# Edits to a nanobody against a MULE transposase domain-containing protein

The target is a MULE transposase domain-containing protein from Bacteroidota.

Target sequence: MQKITVQELVEYTRKTSEKTKSNFAHKIKTRVPKEKQETDDDGSGGDYWITSTSCIYNVIKNNSGSFYEGKIDDLLKKIEATELKKIKSMHSRNIEILSSFKDFNHEDIRPVKVLKFEKVQKVHKIYPIDNFPLYLNPNLVFTFEENGKMQIGAIWLVAKIDGFRKTELGMFCELLYRFLVKNYSDNYQISEKFCTAVDTFGAQSITYAEMLAVNMPFLIKKTIDDIKA

Starting nanobody, numbered sequentially along its chain: QVQLQESGGGLVQPGGSLRLSCAASGFTSSSGFMGWVRQAPGEGREWVSAIVLRGSYTYYADSVKGRFTIARDNVKNTLYLLMDSLKSDDTAVYYCARKEPFEGFLSVNADYWGQGTQVTVSS

Here is the predicted structure of the unmutated complex.
């Protein structure tokens, strides 16, 4: 079975009829590897959000909000430098994301003192549940000390036009927590409060601790079970 | 109904100050761009200043940097332009403008326009 993204699980849950759910589930279970295509991928897919995602990543990693205004100014200049409406629109969307994040309290999603940022190994980016190979690519995985114990947390930046519902963002956070438990629990205590999915377009976040506090449903396994039936 | 209504224009001496207001109503989205565009007699429109409604990042045309300040009151849903150190070259009709999200950068092109308010700087 080809790797599956959490965004595809979200897409499945958004289907309104049993027929469209069944058709989408069949597609996921039967699809073959796509041949790589060389394309002029000007802002399509992940590249569309790369400017805002990269800036937010650097701000969080370096604990420095000074990068936002410089990047916004650069994007404004790029809008002035092109006549292409599609490129102007892409830059404008990234500006809106960055403007909303310059006031975001980053202390809510990372500890003040990070000891080490861990490199995520390629083999750890697939998390199987019932032979469904779920893909994840956390932007930051980091260690810190709290209450005399070595701890590990992570941040996953995700984007979708019009953002995610909170329960949908919770699916990313749930998988992120499972990933940390599987790959790091032998050496670290897994931080529930610094295990965070961030919806960059929606300018919102959810931590695993918040999911527990509000008794948010854990939808990954249920969604996979529905796809298998 | 979507509406933008400017106020606060008038006659002022060089070096003086004015505060323009733009009351916005009927908009359902809190994202996009708002700003000010001016038009002097016999001339084309000139972009003055804008604000990104999400997070309130502000930016200015070079001709007004350091003299004009754009500000927003989210409670009143009102946009302001504080104009200091006014010059005769600032004489124009000032329009409040709004660009919907995902439609691009606010400049001399906008989706919604106010009726304008006259600013006259003369001795």
């Amino acid at each position: 079975m080809q790797k599956i993204t959490v965004q595809e699980l979200v897409e499945y849950t958004r289907k309104t009829s049993e027929k469209t759910k069944s058709n989408f589930a069949h597609k996921i279970k039967t699809r073959v590897p796509k041949e790589k295509q060389e394309t002029d991928d000007d802002g399509s897919g992940g590249d569309y959000w790369i400017t805002s995602t990269s800036c937010i990543y650097n701000v969080i990693k370096n604990n420095s909000g000074s990068f936002y205004e410089g990047k916004i100014d650069d994007l404004l200049k790029k809008i002035e430098a092109t006549e292409l409406k599609k490129i102007k629109s892409m830059h404008s969307r990234n500006i809106e994301i960055l403007s909303s994040f310059k006031d975001f309290n980053h202390e809510d999603i990372r500890p003040v003192k990070v000891l080490k940022f861990e490199k995520v190994q390629k083999v750890h980016k697939i998390y199987p549940i019932d032979n469904f190979p779920l893909y994840l690519n956390p932007n930051l995985v980091f260690t810190f000390e709290e209450n005399g114990k070595m701890q590990i947390g992570a941040i996953w930046l995700v984007a979708k036009i019009d953002g995610f519902r909170k329960t949908e963002l919770g699916m990313f956070c749930e998988l992120l927590y499972r990933f940390l438990v599987k790959n790091y629990s032998d050496n670290y205590q897994i931080s529930e409060k610094f295990c965070t999915a961030v919806d960059t377009f929606g300018a919102q976040s959810i931590t695993y601790a918040e999911m527990l506090a509000v008794n948010m449903p854990f939808l990954i396994k249920k969604t996979i079970d529905d796809i298998k039936a | 109904q979507v509406q933008l209504q400017e106020s606060g224009g008038g006659l002022v001496q060089p070096g003086g100050s004015l505060r323009l207001s733009c009351a916005a109503s009927g908009f359902t989205s809190s994202s996009g761009f708002m700003g000010w565009v001016r038009q002097a007699p016999g001339e084309g429109r000139e972009w003055v200043s804008a604000i990104v409604l999400r997070g309130s990042y502000t930016y200015y045309a070079d001709s007004v940097k350091g003299r004009f300040t754009i500000a927003r009151d989210n409670v009143k849903n009102t946009l302001y332009l504080l104009m200091d150190s006014l010059k005769s070259d600032d004489t124009a009709v000032y329009y409040c403008a709004r660009k919907e999200p995902f439609e691009g950068f606010l400049s001399v092109n906008a989706d919604y326009w106010g009726q304008g308010t006259q600013v006259t700087v003369s001795s």

All structures and binding effects described here are computed, and none is an experimental measurement.

## Tyr57 to Val

The first mutant replaces Tyr57, in the binder's CDR2 loop, with valine. The tyrosine lies against target Glu69, Ile72, Ser99 and Lys102, and forms hydrogen bonds to Asp73 and, through its backbone, Ser99.

The mutant is expected to be a far weaker binder than the starting design, which is retained. No reliable complex emerges, probably because valine has neither the ring's broad surface nor a hydroxyl to reach target Asp73.

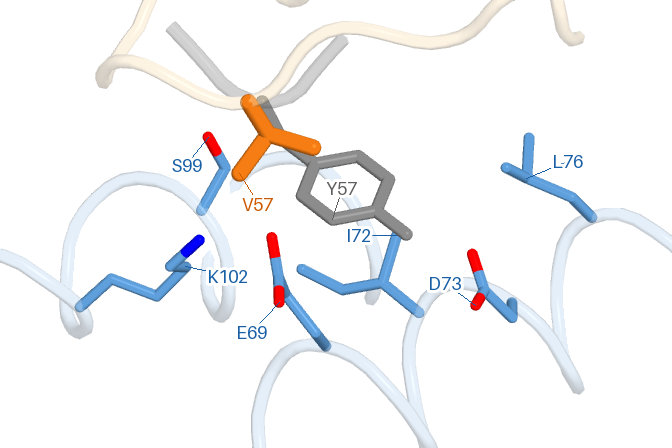
Tyr57 to Val, with the old side chain gray, the new one orange, and target Glu69, Ile72, Asp73, Leu76, Ser99 and Lys102 blue. These views use one predicted model apiece and draw its polar contacts as dashes; some don't hold up in repeat predictions, and the text doesn't count them.

## Gly55 to Tyr

Binder Gly55, also in CDR2, becomes tyrosine. The glycine only grazes target Ser99, Ser100, Lys102 and Asp103.

This is a much poorer predicted binder, and the edit is dropped. The nanobody cannot be placed with confidence, suggesting that the loop lacks room for a ring or needs a backbone shape that glycine adopts easily.

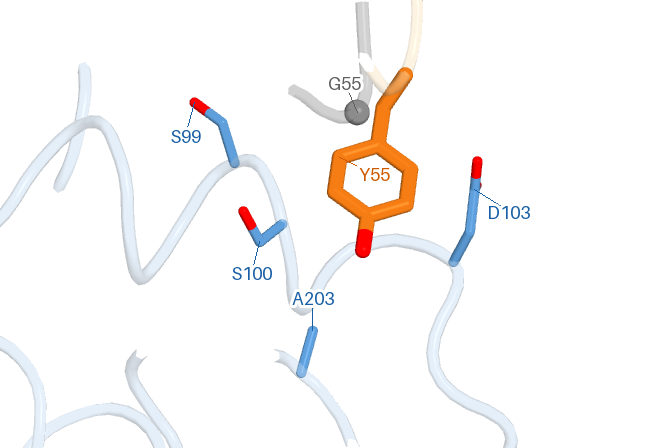
Gly55 to Tyr, with target Ser99, Ser100, Asp103 and Ala203.

## Pro101 to Glu

In CDR3, glutamate replaces Pro101, which brushes target Glu96.

The result is a better predicted binder and becomes the best design so far. Glu101 makes no lasting target contact, but binder Glu103 now rests against target Lys88. The benefit seems indirect: removing proline's backbone constraint may let the loop settle more favorably.

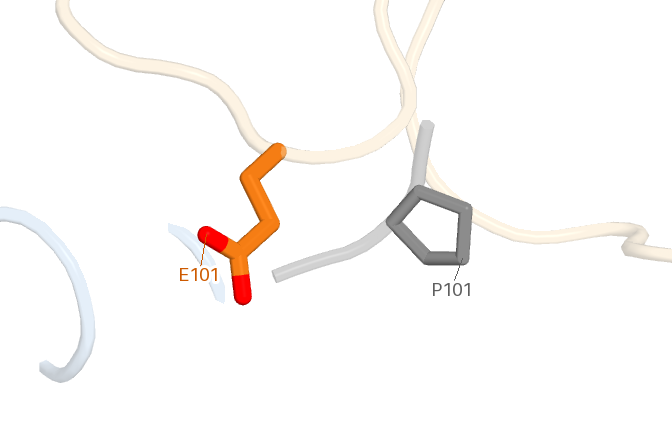
Pro101 to Glu, with the old binder overlaid on the new pose and no target residue near enough to draw.

## Glu103 to Ser and Asn109 to Asp

Two CDR3 edits come together. Binder Glu103, which contacts target Lys88, becomes serine, and Asn109, which has no stable target contact, becomes aspartate.

This mutant is expected to be a stronger binder, and both edits are carried forward. Ser103 only skims target Ile79, Glu80 and Lys88. Binder Val52 gains contact with target Ile95, while Gly32 loses its backbone hydrogen bond to target Glu96 and Tyr57 leaves target Leu76. Removing a negative charge near target Glu80 may help, but neither edit can be credited alone.

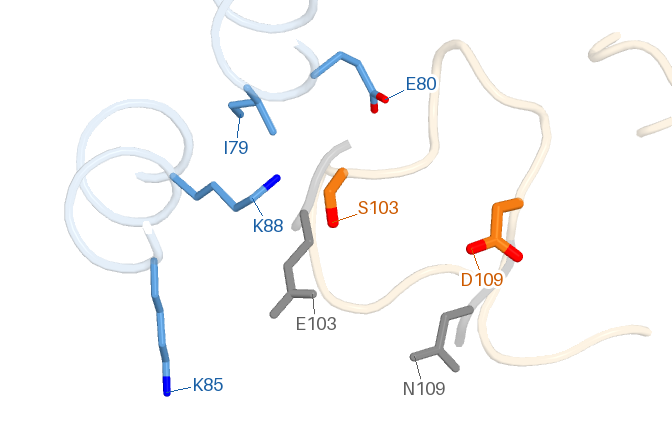
Glu103 to Ser and Asn109 to Asp, with target Ile79, Glu80, Lys85 and Lys88.

## Lys99 to Gln and Phe102 to His

In CDR3, Lys99 becomes glutamine and Phe102 becomes histidine. The lysine has no consistent target partner, whereas the phenylalanine sits among target Leu76, Ile79, Ser92, Ile95 and Glu96.

Predicted binding is essentially unchanged, so neither edit is kept. The nanobody shifts, and the His102 backbone forms a hydrogen bond to target Ser89, while Gln99 remains unengaged. Binder Phe105 trades target Leu76 for Ser92, and Tyr57 trades target Lys102 for Leu76. Such gains and losses may roughly cancel.

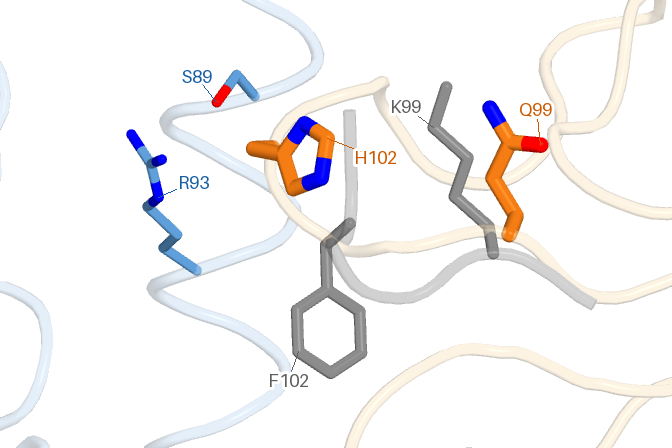
Lys99 to Gln and Phe102 to His, with target Ser89 and Arg93 and the old binder overlaid on the new pose.

## Phe102 to His

Histidine now replaces binder Phe102 alone, at the same patch around target Leu76, Ile79 and Ile95.

The single edit gives a poorer predicted binder and is discarded. His102 merely brushes target Ser89 and Arg93, suggesting that a polar ring is ill suited to the hydrophobic patch. By comparison, Lys99 to Gln appears to offset this cost in the preceding mutant, though not through any direct contact.

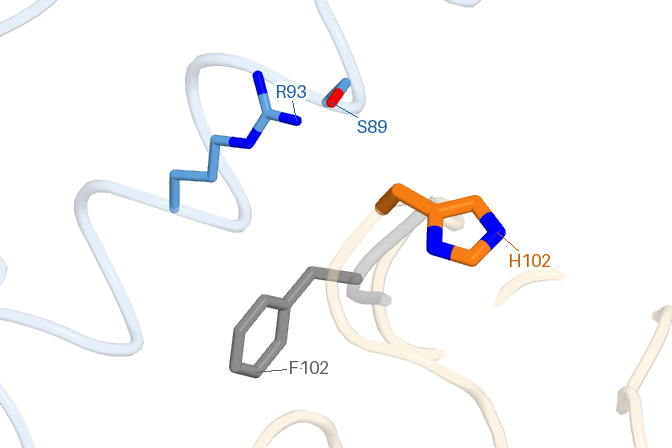
Phe102 to His, with target Ser89 and Arg93 and the old binder overlaid on the new pose.

## Glu101 to Pro

Binder Glu101, which has no persistent target contact, reverts to proline.

The reversion is expected to be a far weaker binder, so glutamate stays. Pro101 again grazes target Glu96, and CDR1 gains contacts with target Ile95 and Glu96. In CDR2, however, Arg54 loses its packing against target Glu96, and Ser56 its hydrogen bonds to target Ser99. Position 101 may therefore influence how the whole nanobody sits.

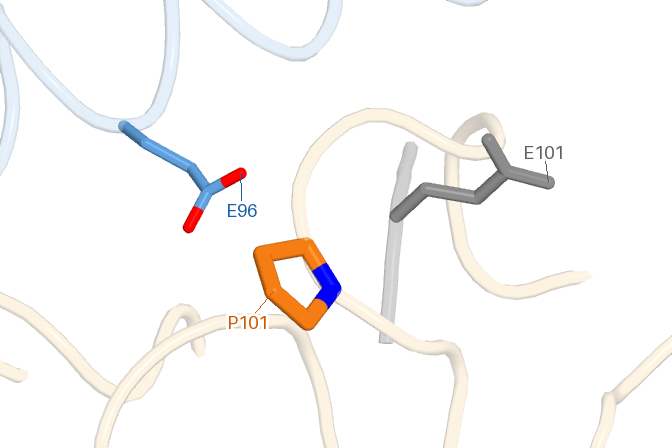
Glu101 to Pro, with target Glu96 and the old binder overlaid on the new pose.

## Val52 to Phe

Phenylalanine replaces Val52, a CDR2 residue resting on target Ile95 and Ser99.

This is a poorer predicted binder, and valine is retained. Phe52 additionally reaches target Ile72 and Leu76, and binder Arg54 gains a salt bridge to target Glu96. Yet binder Ser56 and Tyr57 lose their backbone hydrogen bonds to target Ser99, as though the ring props the loop away from the helix.

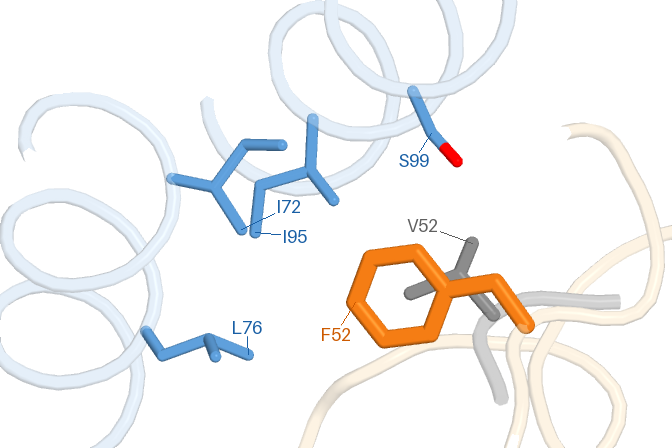
Val52 to Phe, with target Ile72, Leu76, Ile95 and Ser99.

## Phe102 to Leu

Binder Phe102, in contact with target Leu76, Ile79, Ser92, Ile95 and Glu96, becomes leucine.

Expected to be a stronger binder, this mutant becomes the best design so far. Leu102 contacts only target Ser92 and Ile95, but binder Tyr57 and Leu106 now close onto target Leu76. Leucine plausibly preserves the hydrophobic character that histidine lacks while leaving its neighbors more room.

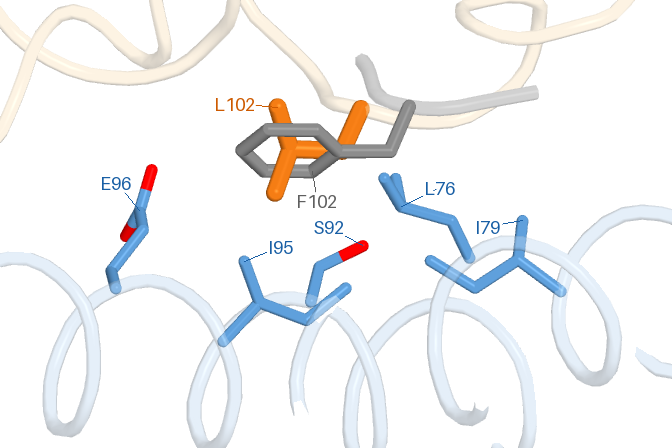
Phe102 to Leu, with target Leu76, Ile79, Ser92, Ile95 and Glu96.

## Gly55 to Tyr with the edited CDR3

Tyrosine again replaces binder Gly55, which now lightly touches target Ser99 and Ser100.

As before, the mutant is a much poorer predicted binder and is set aside. It has no dependable bound arrangement, so the likely restriction on space or backbone shape in CDR2 seems to persist despite the CDR3 edits.

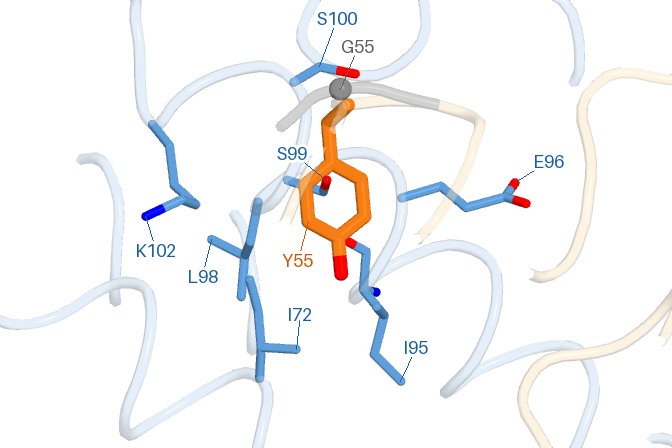
Gly55 to Tyr overlaid on the earlier design's pose, with target residues including Glu96, Ser99, Ser100 and Lys102.

## Arg54 to Ser

In CDR2, Arg54 becomes serine. The arginine lies along target Glu96 and forms a hydrogen bond to the backbone of target Phe201, while its own backbone bonds to target Ser99.

A far weaker binder is expected, and arginine stays. Ser54 still contacts target Glu96 and bonds to its backbone, but the Phe201 link disappears, as does the backbone pairing of binder Ser56 with target Ser99. Serine is probably too short to bridge the target's helix and its Phe201 loop.

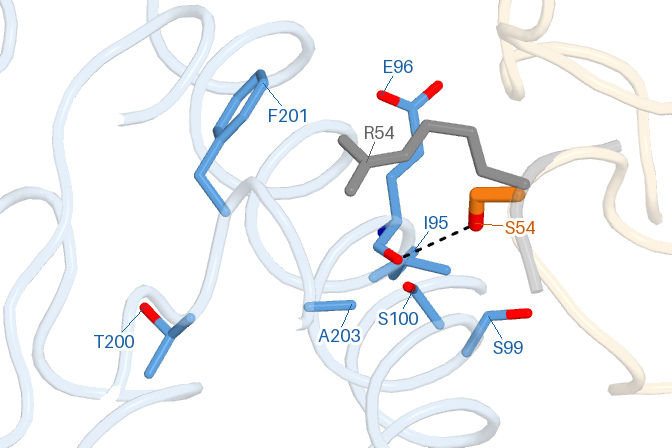
Arg54 to Ser, with target residues including Glu96, Ser99, Ser100 and Phe201.

## Ser56 to His and Leu106 to Met

Histidine replaces CDR2 Ser56, which forms hydrogen bonds to target Ser99 and Asp103. Methionine also replaces CDR3 Leu106, which rests against target Leu76, Lys77 and Glu80.

The pair gives a much poorer predicted binder and is not kept. His56 still bonds to both partners but loses the backbone-to-backbone link with target Ser99, and Met106 only skims target Leu76 and Glu80. Looser seating of either loop could be responsible.

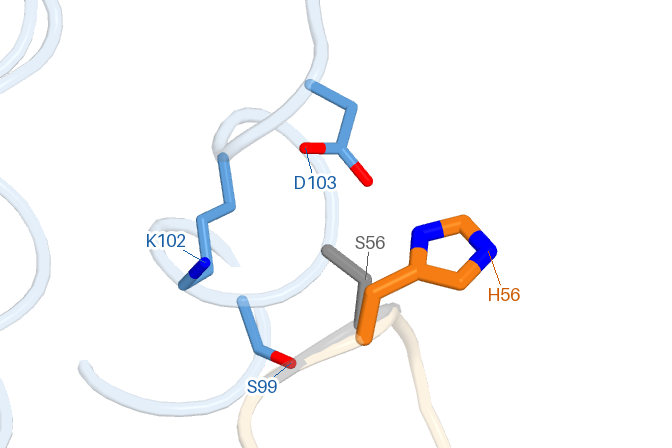
Ser56 to His, with target Ser99, Lys102 and Asp103.

## Leu102 to Trp

Binder Leu102, seated against target Ser92 and Ile95, becomes tryptophan.

This mutant is expected to be a far weaker binder, so leucine remains. Trp102 keeps those contacts and adds packing and a hydrogen bond with target Glu96. However, binder Gly104 loses its backbone hydrogen bond to target Glu80, and Leu106 leaves target Leu76 and Lys77. The bulky indole appears to displace the rest of CDR3.

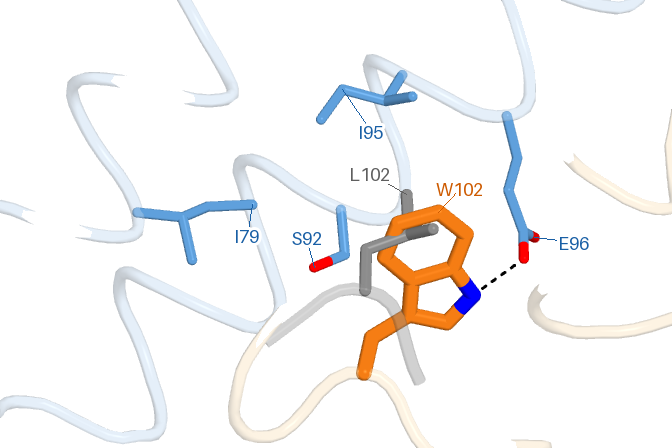
Leu102 to Trp, with target Ile79, Ser92, Ile95 and Glu96.

## Tyr57 to Arg and Leu102 to Thr

Binder Tyr57 becomes arginine and Leu102 becomes threonine. The tyrosine covers target Glu69, Ile72, Leu76 and Ser99 and bonds to Asp73, while the leucine meets target Ser92 and Ile95.

The result is a much poorer predicted binder, and both edits are dropped. No credible complex is obtained. Each edit makes a packing side chain more polar, which may outweigh any attraction of arginine to the nearby acids, but their effects cannot be separated.

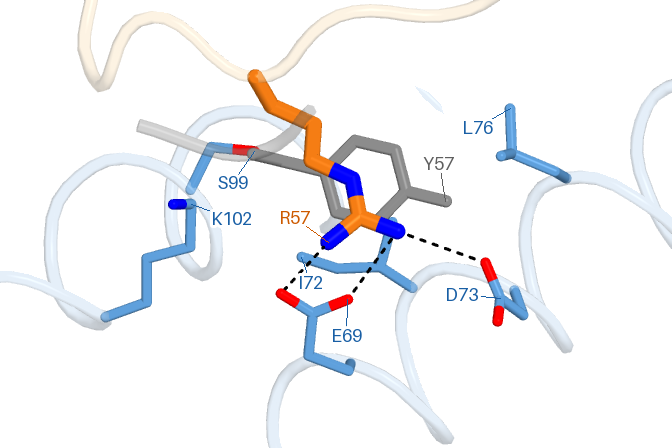
Tyr57 to Arg, with target Glu69, Ile72, Asp73, Leu76, Ser99 and Lys102.

## Ser56 to Pro

Proline replaces binder Ser56, which pairs its backbone with that of target Ser99 and also bonds to target Asp103.

The mutant is expected to be a weaker binder, and serine is kept. Pro56 leans on target Lys102 and Asp103 without making serine's hydrogen bonds, probably because it has neither a backbone amide hydrogen nor a hydroxyl.

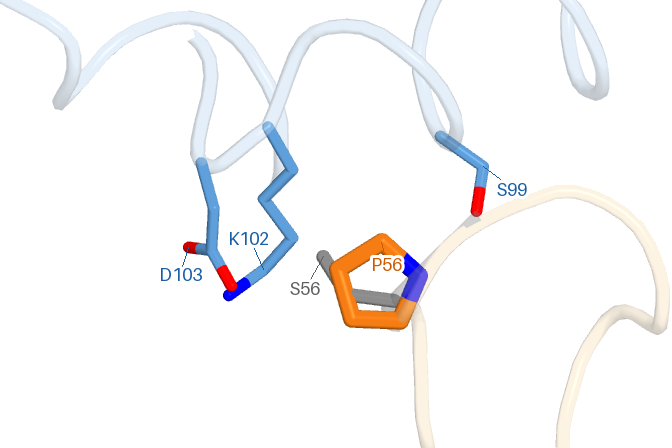
Ser56 to Pro, with target Ser99, Lys102 and Asp103.

## Val52 to Tyr and Arg54 to Lys

In CDR2, Val52 becomes tyrosine and Arg54 becomes lysine. The valine touches target Ser99, and the arginine engages target Glu96, Ser99 and Phe201.

This is a far poorer predicted binder, leaving the best design so far unchanged. Its placement on the target is uncertain. Tyrosine may crowd the loop, as phenylalanine seems to, and lysine lacks arginine's hydrogen-bonding geometry, so either edit could contribute.

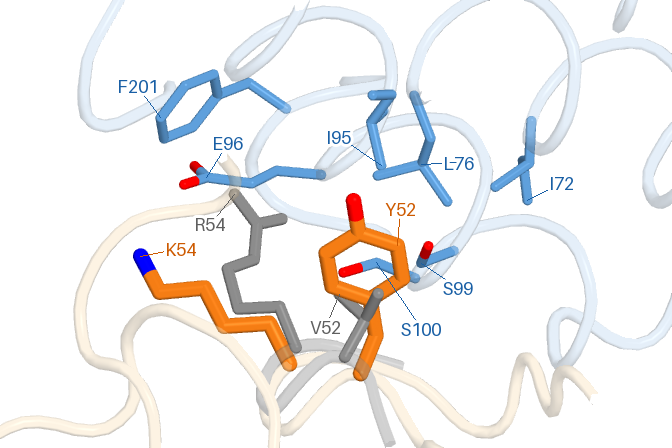
Val52 to Tyr and Arg54 to Lys, with target residues including Ile95, Glu96, Ser99 and Phe201.

## Ser56 to Gly and Ser103 to Glu

Binder Ser56, bonded to target Ser99 and Asp103, becomes glycine. Binder Ser103, in glancing contact with target Ile79, Glu80 and Lys88, returns to glutamate.

The mutant is expected to be a much weaker binder and is discarded. With no trustworthy complex to inspect, the cause remains open: glycine may loosen CDR2, glutamate may repel target Glu80, or both.

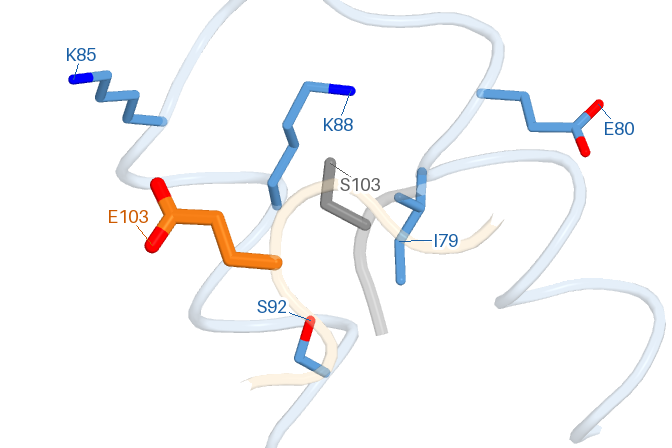
Ser103 to Glu, with target Ile79, Glu80, Lys85, Lys88 and Ser92.

## The design with Glu101, Leu102, Ser103 and Asp109

The best design overall combines Pro101 to Glu, Phe102 to Leu, Glu103 to Ser and Asn109 to Asp. It is a far better predicted binder than the starting nanobody, and its interface is modelled with confidence.

Final sequence: QVQLQESGGGLVQPGGSLRLSCAASGFTSSSGFMGWVRQAPGEGREWVSAIVLRGSYTYYADSVKGRFTIARDNVKNTLYLLMDSLKSDDTAVYYCARKEELSGFLSVDADYWGQGTQVTVSS

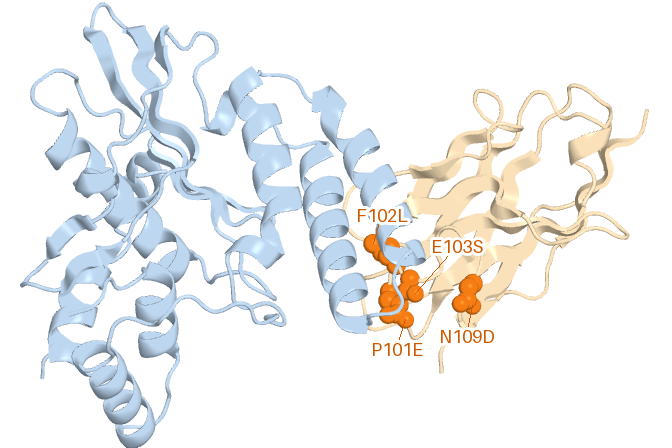
The whole final complex, with the target pale blue, the binder pale orange and side chains that differ from the start as orange spheres.

The predictions favor leaving CDR2 intact against the target helix bearing Glu96 and Ser99. Binder Tyr57 supplies a ring for target Ile72 and Leu76 and a hydroxyl for Asp73, while Arg54 has the length to reach the target's Phe201 backbone. Compact Val52, Gly55 and Ser56 appear to keep the loop close enough for backbone hydrogen bonds to target Ser99. Rings at these three positions are best avoided.

In CDR3, the predictions favor a medium-sized hydrophobic residue at position 102, facing target Ser92 and Ile95: leucine is preferred to phenylalanine, and polar histidine and bulky tryptophan are disfavored. Glutamate is preferred to proline at 101, while Ser103 and Asp109 are supported as a pair. Binder Phe105 and Leu106 cover target Leu76, and the Gly104 backbone bonds to target Glu80. Larger side chains that gain contacts of their own at the cost of their neighbors' backbone hydrogen bonds are expected to give weaker binders.